Nanobody variants against an archaeal DUF7718 domain-containing protein

Target sequence: MGMKEIYVKDLDLGHKRRLIKKLYKVKKSKEYPIGLKFCIQYLYQRNDEWLEIVRIDNYLHQNKPGTHIHLFNKEQVKREELTFKEAEIRAEETAEKIIGFLEGEKNGKD

Starting nanobody, numbered sequentially like the target rather than by an antibody scheme: QVQLVESGGGLVQAEGSLRLSCLVSGDTESIGPAGWYRQAPGKQREFVARILESGITVYADSVRGRFTISKDNSKKTLYLQMGSLQPEDTAVYYCRLIDIDDYWGQGTQVTVSS

This is the structural model for those sequences.
């Protein structure tokens, strides 16, 4: 088969945070030149609802390859070539900054 | 491949301070995202603090302002400086390294007496 699971984890980080990591070995191609397919999702629970704060993946989106960074409440997708480990680090750091902003909003009542 | 050993626990009076250490051994060049968790008798393990690769820190509300997480990459050691300790802080404290795999230490007991 053309795809083999290397690592799939759904990690409870505590403090309303959750980290989902998926890594697959795939056949090398123009779309996957390193032969790896991955997705990192960092979730935050607000008002009993899990929000996807950051998602970083190299999945094909509208037939476009490469690594994509999707941010909470942003329609624009950023592109940056990242390894699986770099993507995990980037997702966690970016997500905590966004969560910090979101928590500041609830404290900023007029 | 990676082992975590906590130390620095013990008995301390309320309002006292304690510094926990977590030595990371094995095949790592630096401490990545890592944190401290604790479990009191009869309760679920709960988050205490986390430090990210860049040094960004996150704290549980119950410890913010009293506890400080830090790391020393040259010594491969994660720290938790605990101040203004209260009996409610009594628990087994675990360090956790979140890398490709999820690693946990064996824990160190902290007991805060009134």
């Amino acid at each position: 088969m053309g795809m083999k699971e290397i690592y799939v984890k759904d990690l409870d980080l505590g403090h309303k945070r959750r980290l989902i990591k998926k890594l697959y070995k795939v056949k090398k191609s123009k779309e996957y030149p390193i032969g790896l397919k991955f997705c990192i999702q960092y979730l935050y629970q607000r008002n009993d609802e899990w929000l996807e704060i950051v998602r970083i993946d190299n999945y094909l989106h509208q037939n476009k390859p490469g690594t994509h960074i999707h941010l909470f409440n942003k329609e624009q997708v950023k592109r940056e070539e990242l390894t699986f480990k770099e993507a995990e680090i980037r997702a966690e750091e970016t997500a905590e900054k966004i969560i910090g902003f979101l928590e500041g909003e609830k404290n900023g009542k007029d | 491949q990676v082992q975590l050993v906590e130390s620095g626990g013990g008995l301390v009076q309320a309002e006292g301070s304690l510094r926990l250490s977590c030595l990371v051994s094995g095949d790592t060049e630096s401490i990545g995202p890592a944190g401290w968790y604790r479990q009191a008798p009869g309760k679920q393990r709960e988050f205490v603090a986390r430090i990210l690769e860049s040094g960004i820190t996150v704290y549980a509300d119950s410890v913010r302002g009293r506890f400080t997480i830090s790391k020393d990459n040259s010594k491969k050691t994660l720290y938790l400086q605990m101040g203004s300790l209260q009996p409610e802080d009594t628990a087994v404290y675990y360090c956790r390294l979140i890398d490709i795999d999820d690693y946990w230490g064996q824990g160190t007991q902290v007991t805060v007496s009134s």

All structures and binding outcomes described here were computed, and none was measured in an experiment.

1. With Y59Q in CDR2, predicted binding was weaker than for the starting design. The binder's Tyr59 had formed a hydrogen bond to target His15 through its backbone, and the variant could not be placed reliably on the target. Glutamine has the same backbone groups, so that bond did not explain the decline. Tyr59 was kept.

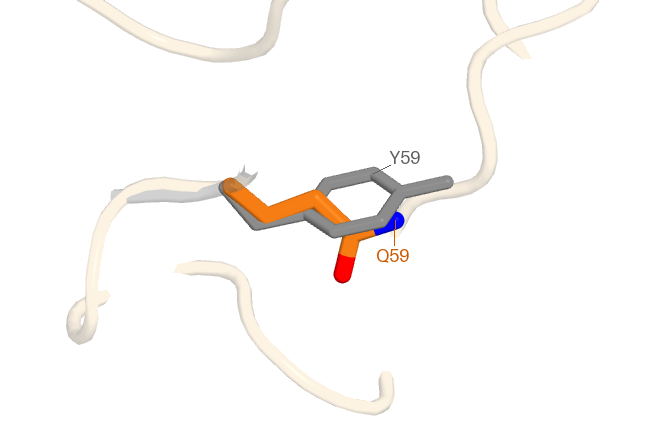
Y59Q is laid onto the earlier design's pose with no target residue near enough to draw; close-ups show the old side chain in gray, the new one in orange and target residues in blue. Each close-up shows one of several predicted models, with close polar atoms joined by dashes; the text counts only contacts that most of the models share.

2. Combining S30V in CDR1 with I56S in CDR2 was predicted to be severely damaging. The binder's Ser30 had made no consistent target contact, while Ile56 had rested against target Lys97. Serine offers little surface to a lysine's hydrocarbon stem, but the variant's position was uncertain and neither substitution could be blamed alone. Both were dropped.

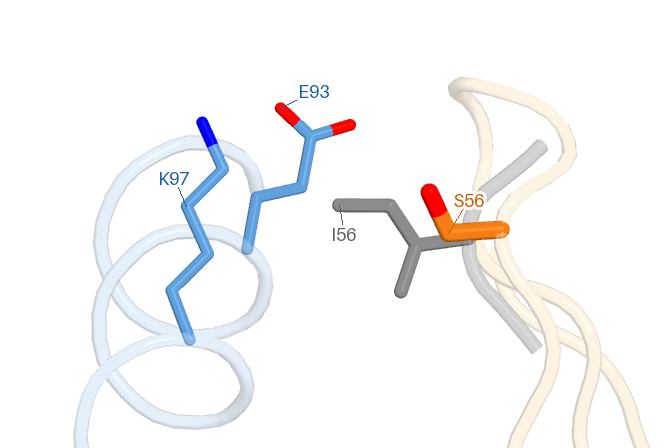
I56S is shown with target Glu93 and Lys97.

3. Computed binding went down sharply with L52K in CDR2. The binder's Leu52 had lain against Glu92, Glu93 and Glu96 on a target helix. Lysine might seem a natural partner for these acids, yet no dependable complex emerged. The position probably needed compact hydrophobic contact with their stems more than a positive charge, especially with the binder's Arg50 close by. Leu52 stayed.

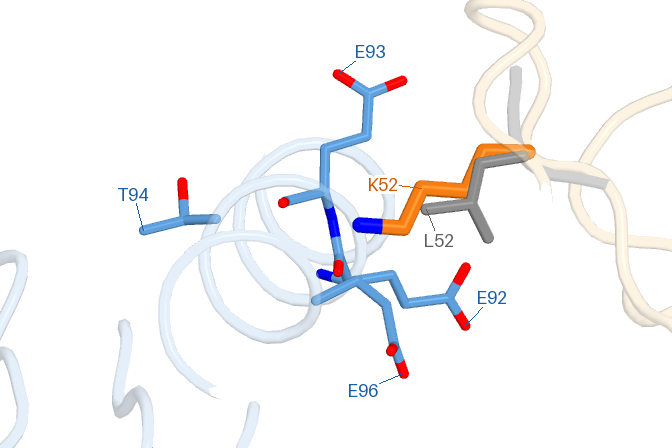
L52K is laid onto the earlier design's pose beside target Glu92, Glu93, Thr94 and Glu96.

4. S54Y, also in CDR2, gave weaker predicted binding and was discarded. The binder's Ser54 had hydrogen-bonded to target Glu93 through both backbone and side chain. The tyrosine variant had no well-defined placement. A large ring presumably could not reproduce the close approach that serine's short hydroxyl side chain allowed.

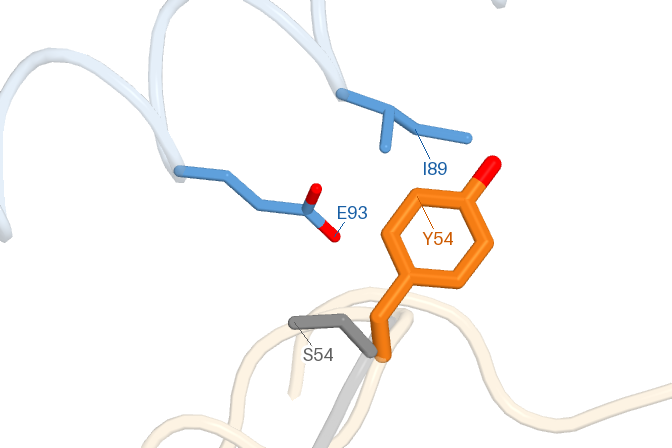
S54Y is laid onto the earlier design's pose near target Ile89 and Glu93.

5. The CDR3 substitution D99E was predicted to be tolerated, with binding about unchanged. Like the binder's Asp99, glutamate formed a backbone hydrogen bond to target Lys21 and a salt bridge with target Lys85. The flexible lysine apparently accommodated either length of acidic side chain. With nothing gained, Asp99 was retained.

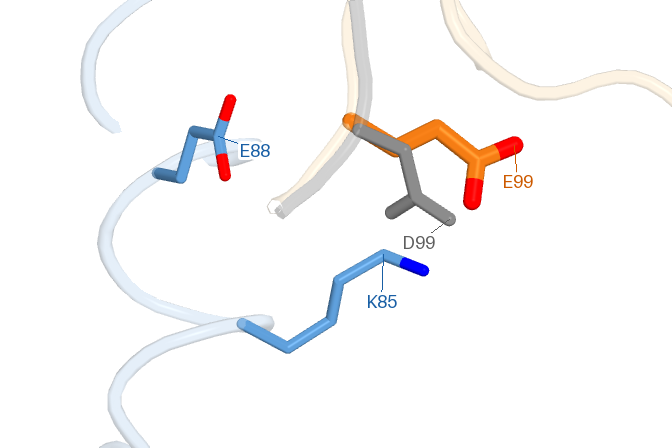
D99E is shown with target Lys85 and Glu88.

6. I56T left computed binding essentially level. The binder's Ile56 had leaned on target Lys97, whereas threonine only grazed target Glu93, and the binder's Pro33 lost its contact with target Glu92. Neither lost contact therefore appeared essential. Threonine keeps isoleucine's branching near the backbone, which may have made it an adequate substitute. The starting design remained the best so far.

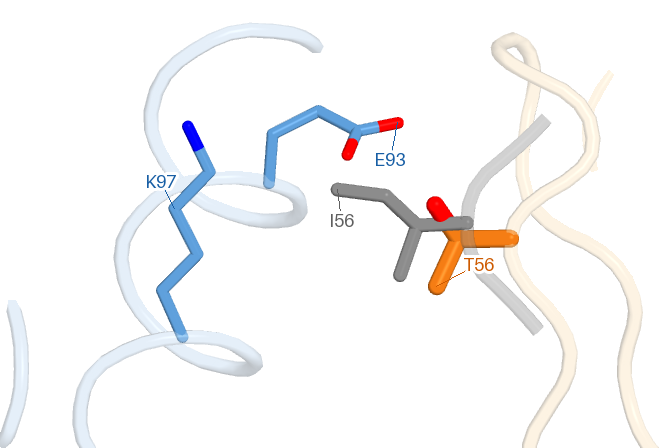
I56T is shown with target Glu93 and Lys97.

7. Predicted binding was much weaker when S54H and V58K were made together in CDR2. The binder's Ser54 had hydrogen-bonded to target Glu93, and Val58 had sat against target Glu96; the variant's placement was unreliable. Histidine, like the earlier tyrosine, may have been too bulky, and lysine may have been repelled by nearby target Arg17. Their effects could not be separated, and neither was kept.

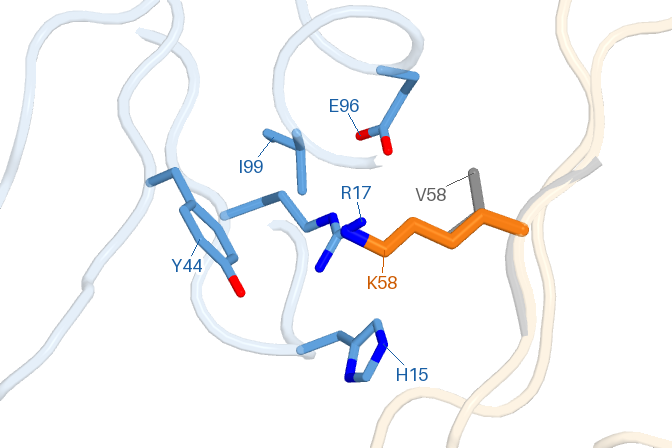
V58K is laid onto the earlier design's pose among target His15, Arg17, Tyr44, Glu96 and Ile99.

8. I100V in CDR3 was predicted to be strongly damaging, and no clear binding orientation was found. The binder's Ile100 had engaged target Tyr7 by a backbone hydrogen bond, which valine could in principle also make. The contacts did not explain so large an effect from removing one carbon. Ile100 was left in place.

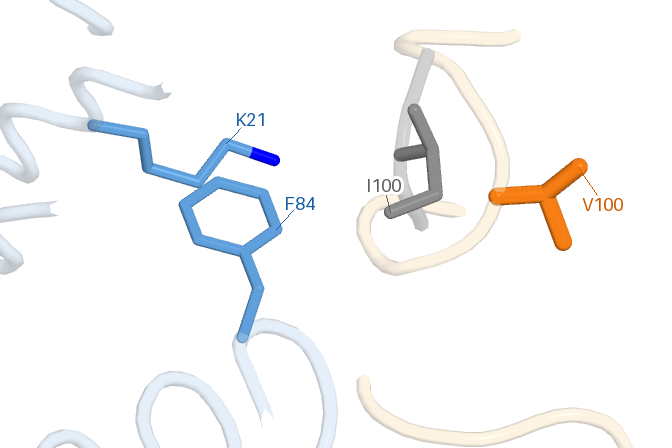
I100V is laid onto the earlier design's pose near target Lys21 and Phe84.

9. With R50Y in CDR2 and D102W in CDR3, computed binding fell steeply. The binder's Arg50 had formed salt bridges with target Glu92 and Glu96 and a hydrogen bond to Tyr42, despite lying near the like charge of target Arg17. The binder's Asp102 had touched target Leu11. Losing the salt bridges was a plausible cause, but the tryptophan's bulk could also have contributed, and the complex was too uncertain to tell. The pair was rejected.

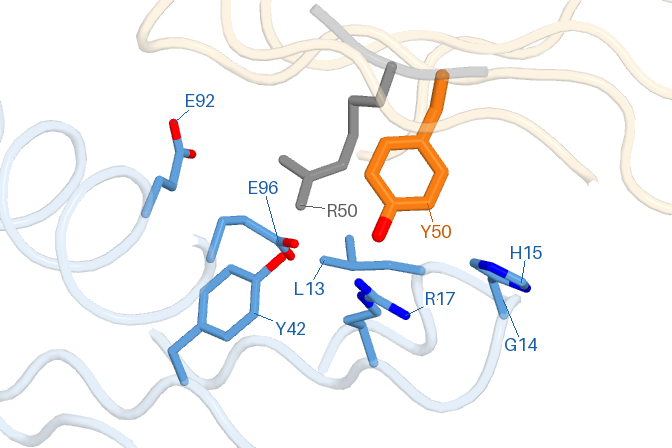
R50Y is shown with target Leu13, Gly14, His15, Arg17, Tyr42, Glu92 and Glu96.

10. Y59T made predicted binding far weaker and was not adopted. As with glutamine, the model could not settle on a position for the binder. Tyr59's hydrogen bond to target His15 had come from its backbone, so the contacts again offered no direct explanation. The side chain may have mattered indirectly, through the local shape of the nanobody.

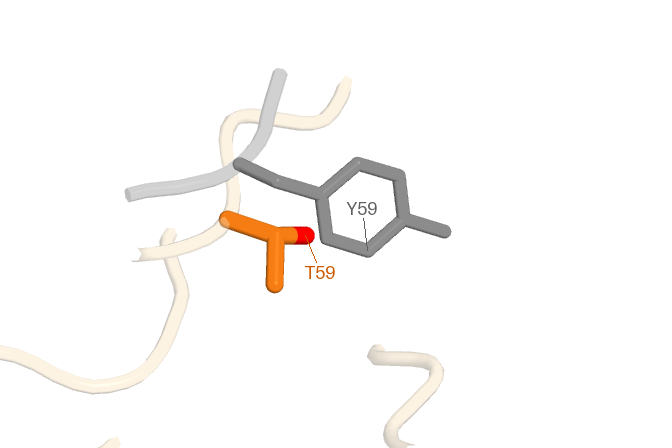
Y59T is shown with no target residue close enough to draw.

11. D101N in CDR3 was predicted to be advantageous. The binder's Asp101 had only brushed target Tyr7, and asparagine did the same, so no new contact accounted for the gain. Removing a negative charge between the binder's Asp99 and Asp102 may have eased repulsion within the loop. This variant became the best design so far.

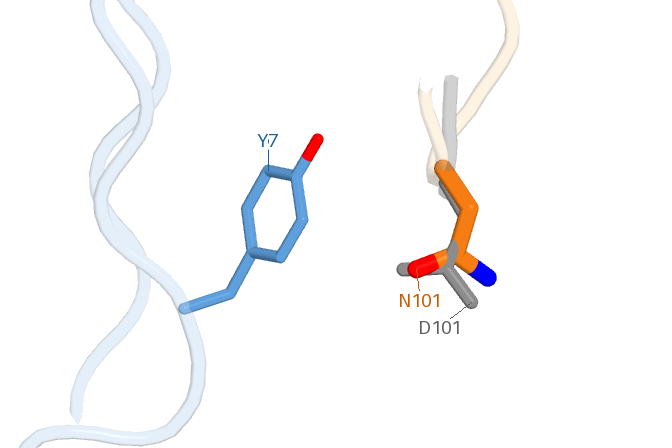
D101N is shown with target Tyr7.

12. Adding D99R and D102N in CDR3 drove computed binding far below that of the best design so far. The binder's Asp99 had bonded to target Lys21 through its backbone and paired with target Lys85, while Asp102 had lain against target Leu11. No trustworthy arrangement was obtained. Arginine would bring a positive charge toward both lysines, where glutamate had been tolerated, but the asparagine's share of the loss was unknown. Both aspartates stayed.

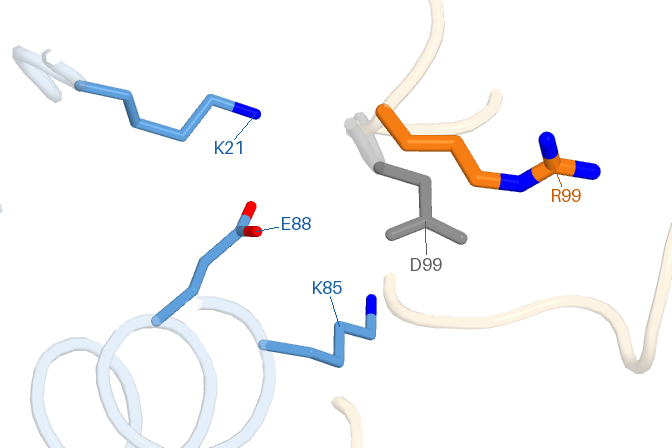
D99R is laid onto the earlier design's pose near target Lys21, Lys85 and Glu88.

13. Computed binding went down with E53D in CDR2. The binder's Glu53 had rested on Ile89 of the target helix, but the shorter aspartate only skimmed Ile89 and Glu93. A new contact between the binder's Ile98 and target Leu13 did not compensate. Because the charge was unchanged, glutamate's extra reach probably mattered, and Glu53 was kept.

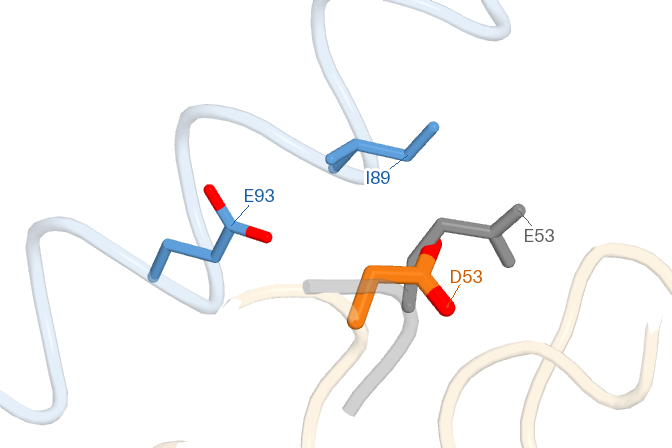
E53D is shown with target Ile89 and Glu93.

14. Predicted binding was stronger with V58I in CDR2. The binder's isoleucine lay against target Glu96 as valine had, and its Arg50 regained the salt bridge with target Glu92 seen in the starting model. The extra carbon may have filled the space more snugly and steadied the neighboring arginine. V58I joined D101N in the best design so far.

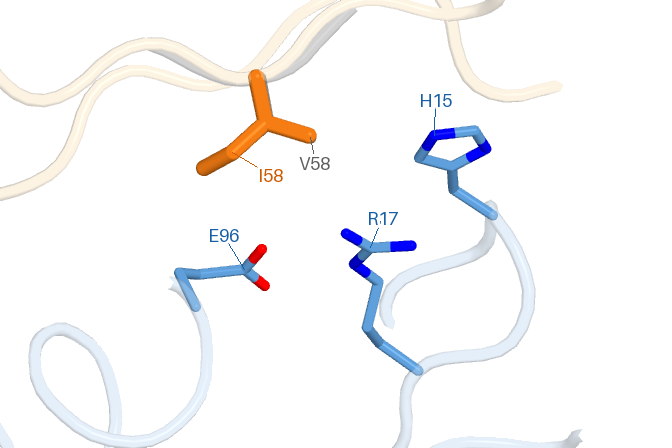
V58I is shown with target His15, Arg17 and Glu96.

15. Together, P33I in CDR1 and Y59K in CDR2 raised computed binding, and the nanobody shifted on the target. The binder's Pro33 had contacted target Glu92, whereas Ile33 lightly touched target Leu11, Leu13, Leu19, Glu88 and Glu92. Lys59 only grazed target His15, without Tyr59's backbone hydrogen bond in this model. The binder's framework Tyr37 gave up its packing and hydrogen bond with target Leu13. Instead, the binder's Arg50 and Leu52 settled against Leu13, with Arg50 bonding to its backbone and releasing target Tyr42. This rearrangement around a hydrophobic patch may have produced the gain, but neither substitution could be credited alone. Both were carried forward.

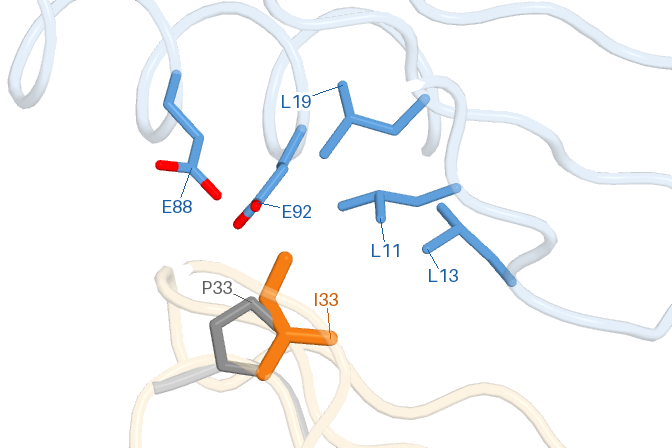
P33I is shown with the old binder laid onto the new pose, near target Leu11, Leu13, Leu19, Glu88 and Glu92.

16. R96N in CDR3 gave stronger predicted binding. The binder's Arg96 had originally hydrogen-bonded to the backbone of target Asp12, but by this stage it made no lasting contact, and neither did asparagine. The binder's Asp99 also lost a backbone hydrogen bond to target Lys9 and its contact with Leu11. These changes did not explain the improvement, although removing a long, charged side chain with no target partner may have helped. Asn96 entered the best design so far.

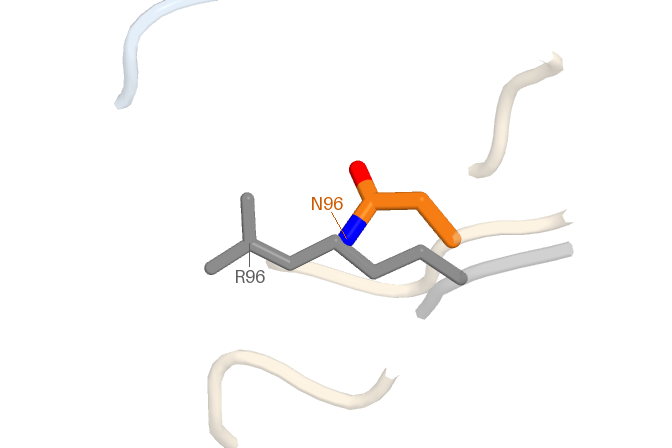
R96N is shown with no target residue close enough to draw.

17. I98A in CDR3 was predicted to be tolerated, leaving binding about the same. The binder's Ile98 had loosely touched target Lys9, Leu11, Asp12 and Leu13, while alanine fitted against Leu11. The binder's Ile58 gained contact with target Glu96, but its Leu52 lost contact with target Leu13. The binder's Asp99 lost both a salt bridge with target Lys21 and an unfavorable approach to Glu88. Gains and losses apparently balanced, and Ile98 was retained.

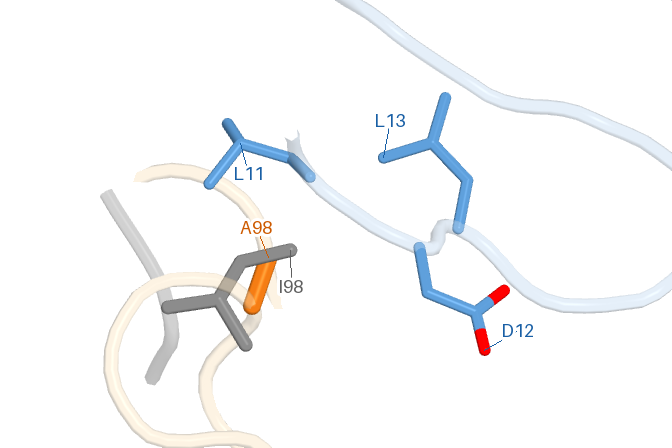
I98A is shown with target Leu11, Asp12 and Leu13.

The best design overall was variant 16, carrying P33I, V58I, Y59K, R96N and D101N. Its predicted binding was far stronger than that of the starting nanobody, and its interface was modelled with confidence.

Final sequence: QVQLVESGGGLVQAEGSLRLSCLVSGDTESIGIAGWYRQAPGKQREFVARILESGITIKADSVRGRFTISKDNSKKTLYLQMGSLQPEDTAVYYCNLIDINDYWGQGTQVTVSS

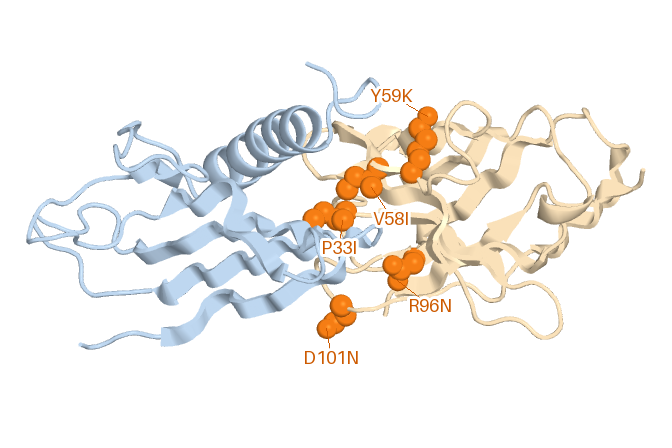
The whole final complex is shown with the target in pale blue, the binder in pale orange and the side chains that differ from the start as orange spheres.

For this target, the predictions favored a binder whose CDR2 spanned the acidic helix and the strand and loop around Leu13 and His15. In the final model, the binder's Leu52 supplied hydrophobic contact with target Leu13, Tyr42 and Glu92, while Arg50 hydrogen-bonded to the backbone of target Asp12 and Leu13. The binder's Glu53 reached a salt bridge with target Lys85, and its small Ser54 hydrogen-bonded to target Glu92. Branched side chains suited binder positions 56 and 58, with Ile56 against target Glu93 and Glu96, and Ile58 against His15 and Arg17. The binder's framework Phe47 covered target Gly14 and His15, and the backbone of its Lys59 bonded to His15.

In CDR3, the predictions favored an acid at binder position 99, where aspartate ended up bonding to target Tyr7 and pairing with Lys21. They also favored isoleucine at 100 and neutral asparagines at the peripheral positions 96 and 101. They argued against lysine at 52 despite the acidic helix, a shorter acid at 53, a bulky ring at 54, glutamine or threonine at 59, and valine at 100. Replacing Arg50, or adding positive charge at 58 or 99, also appeared risky, although that evidence came only from paired substitutions.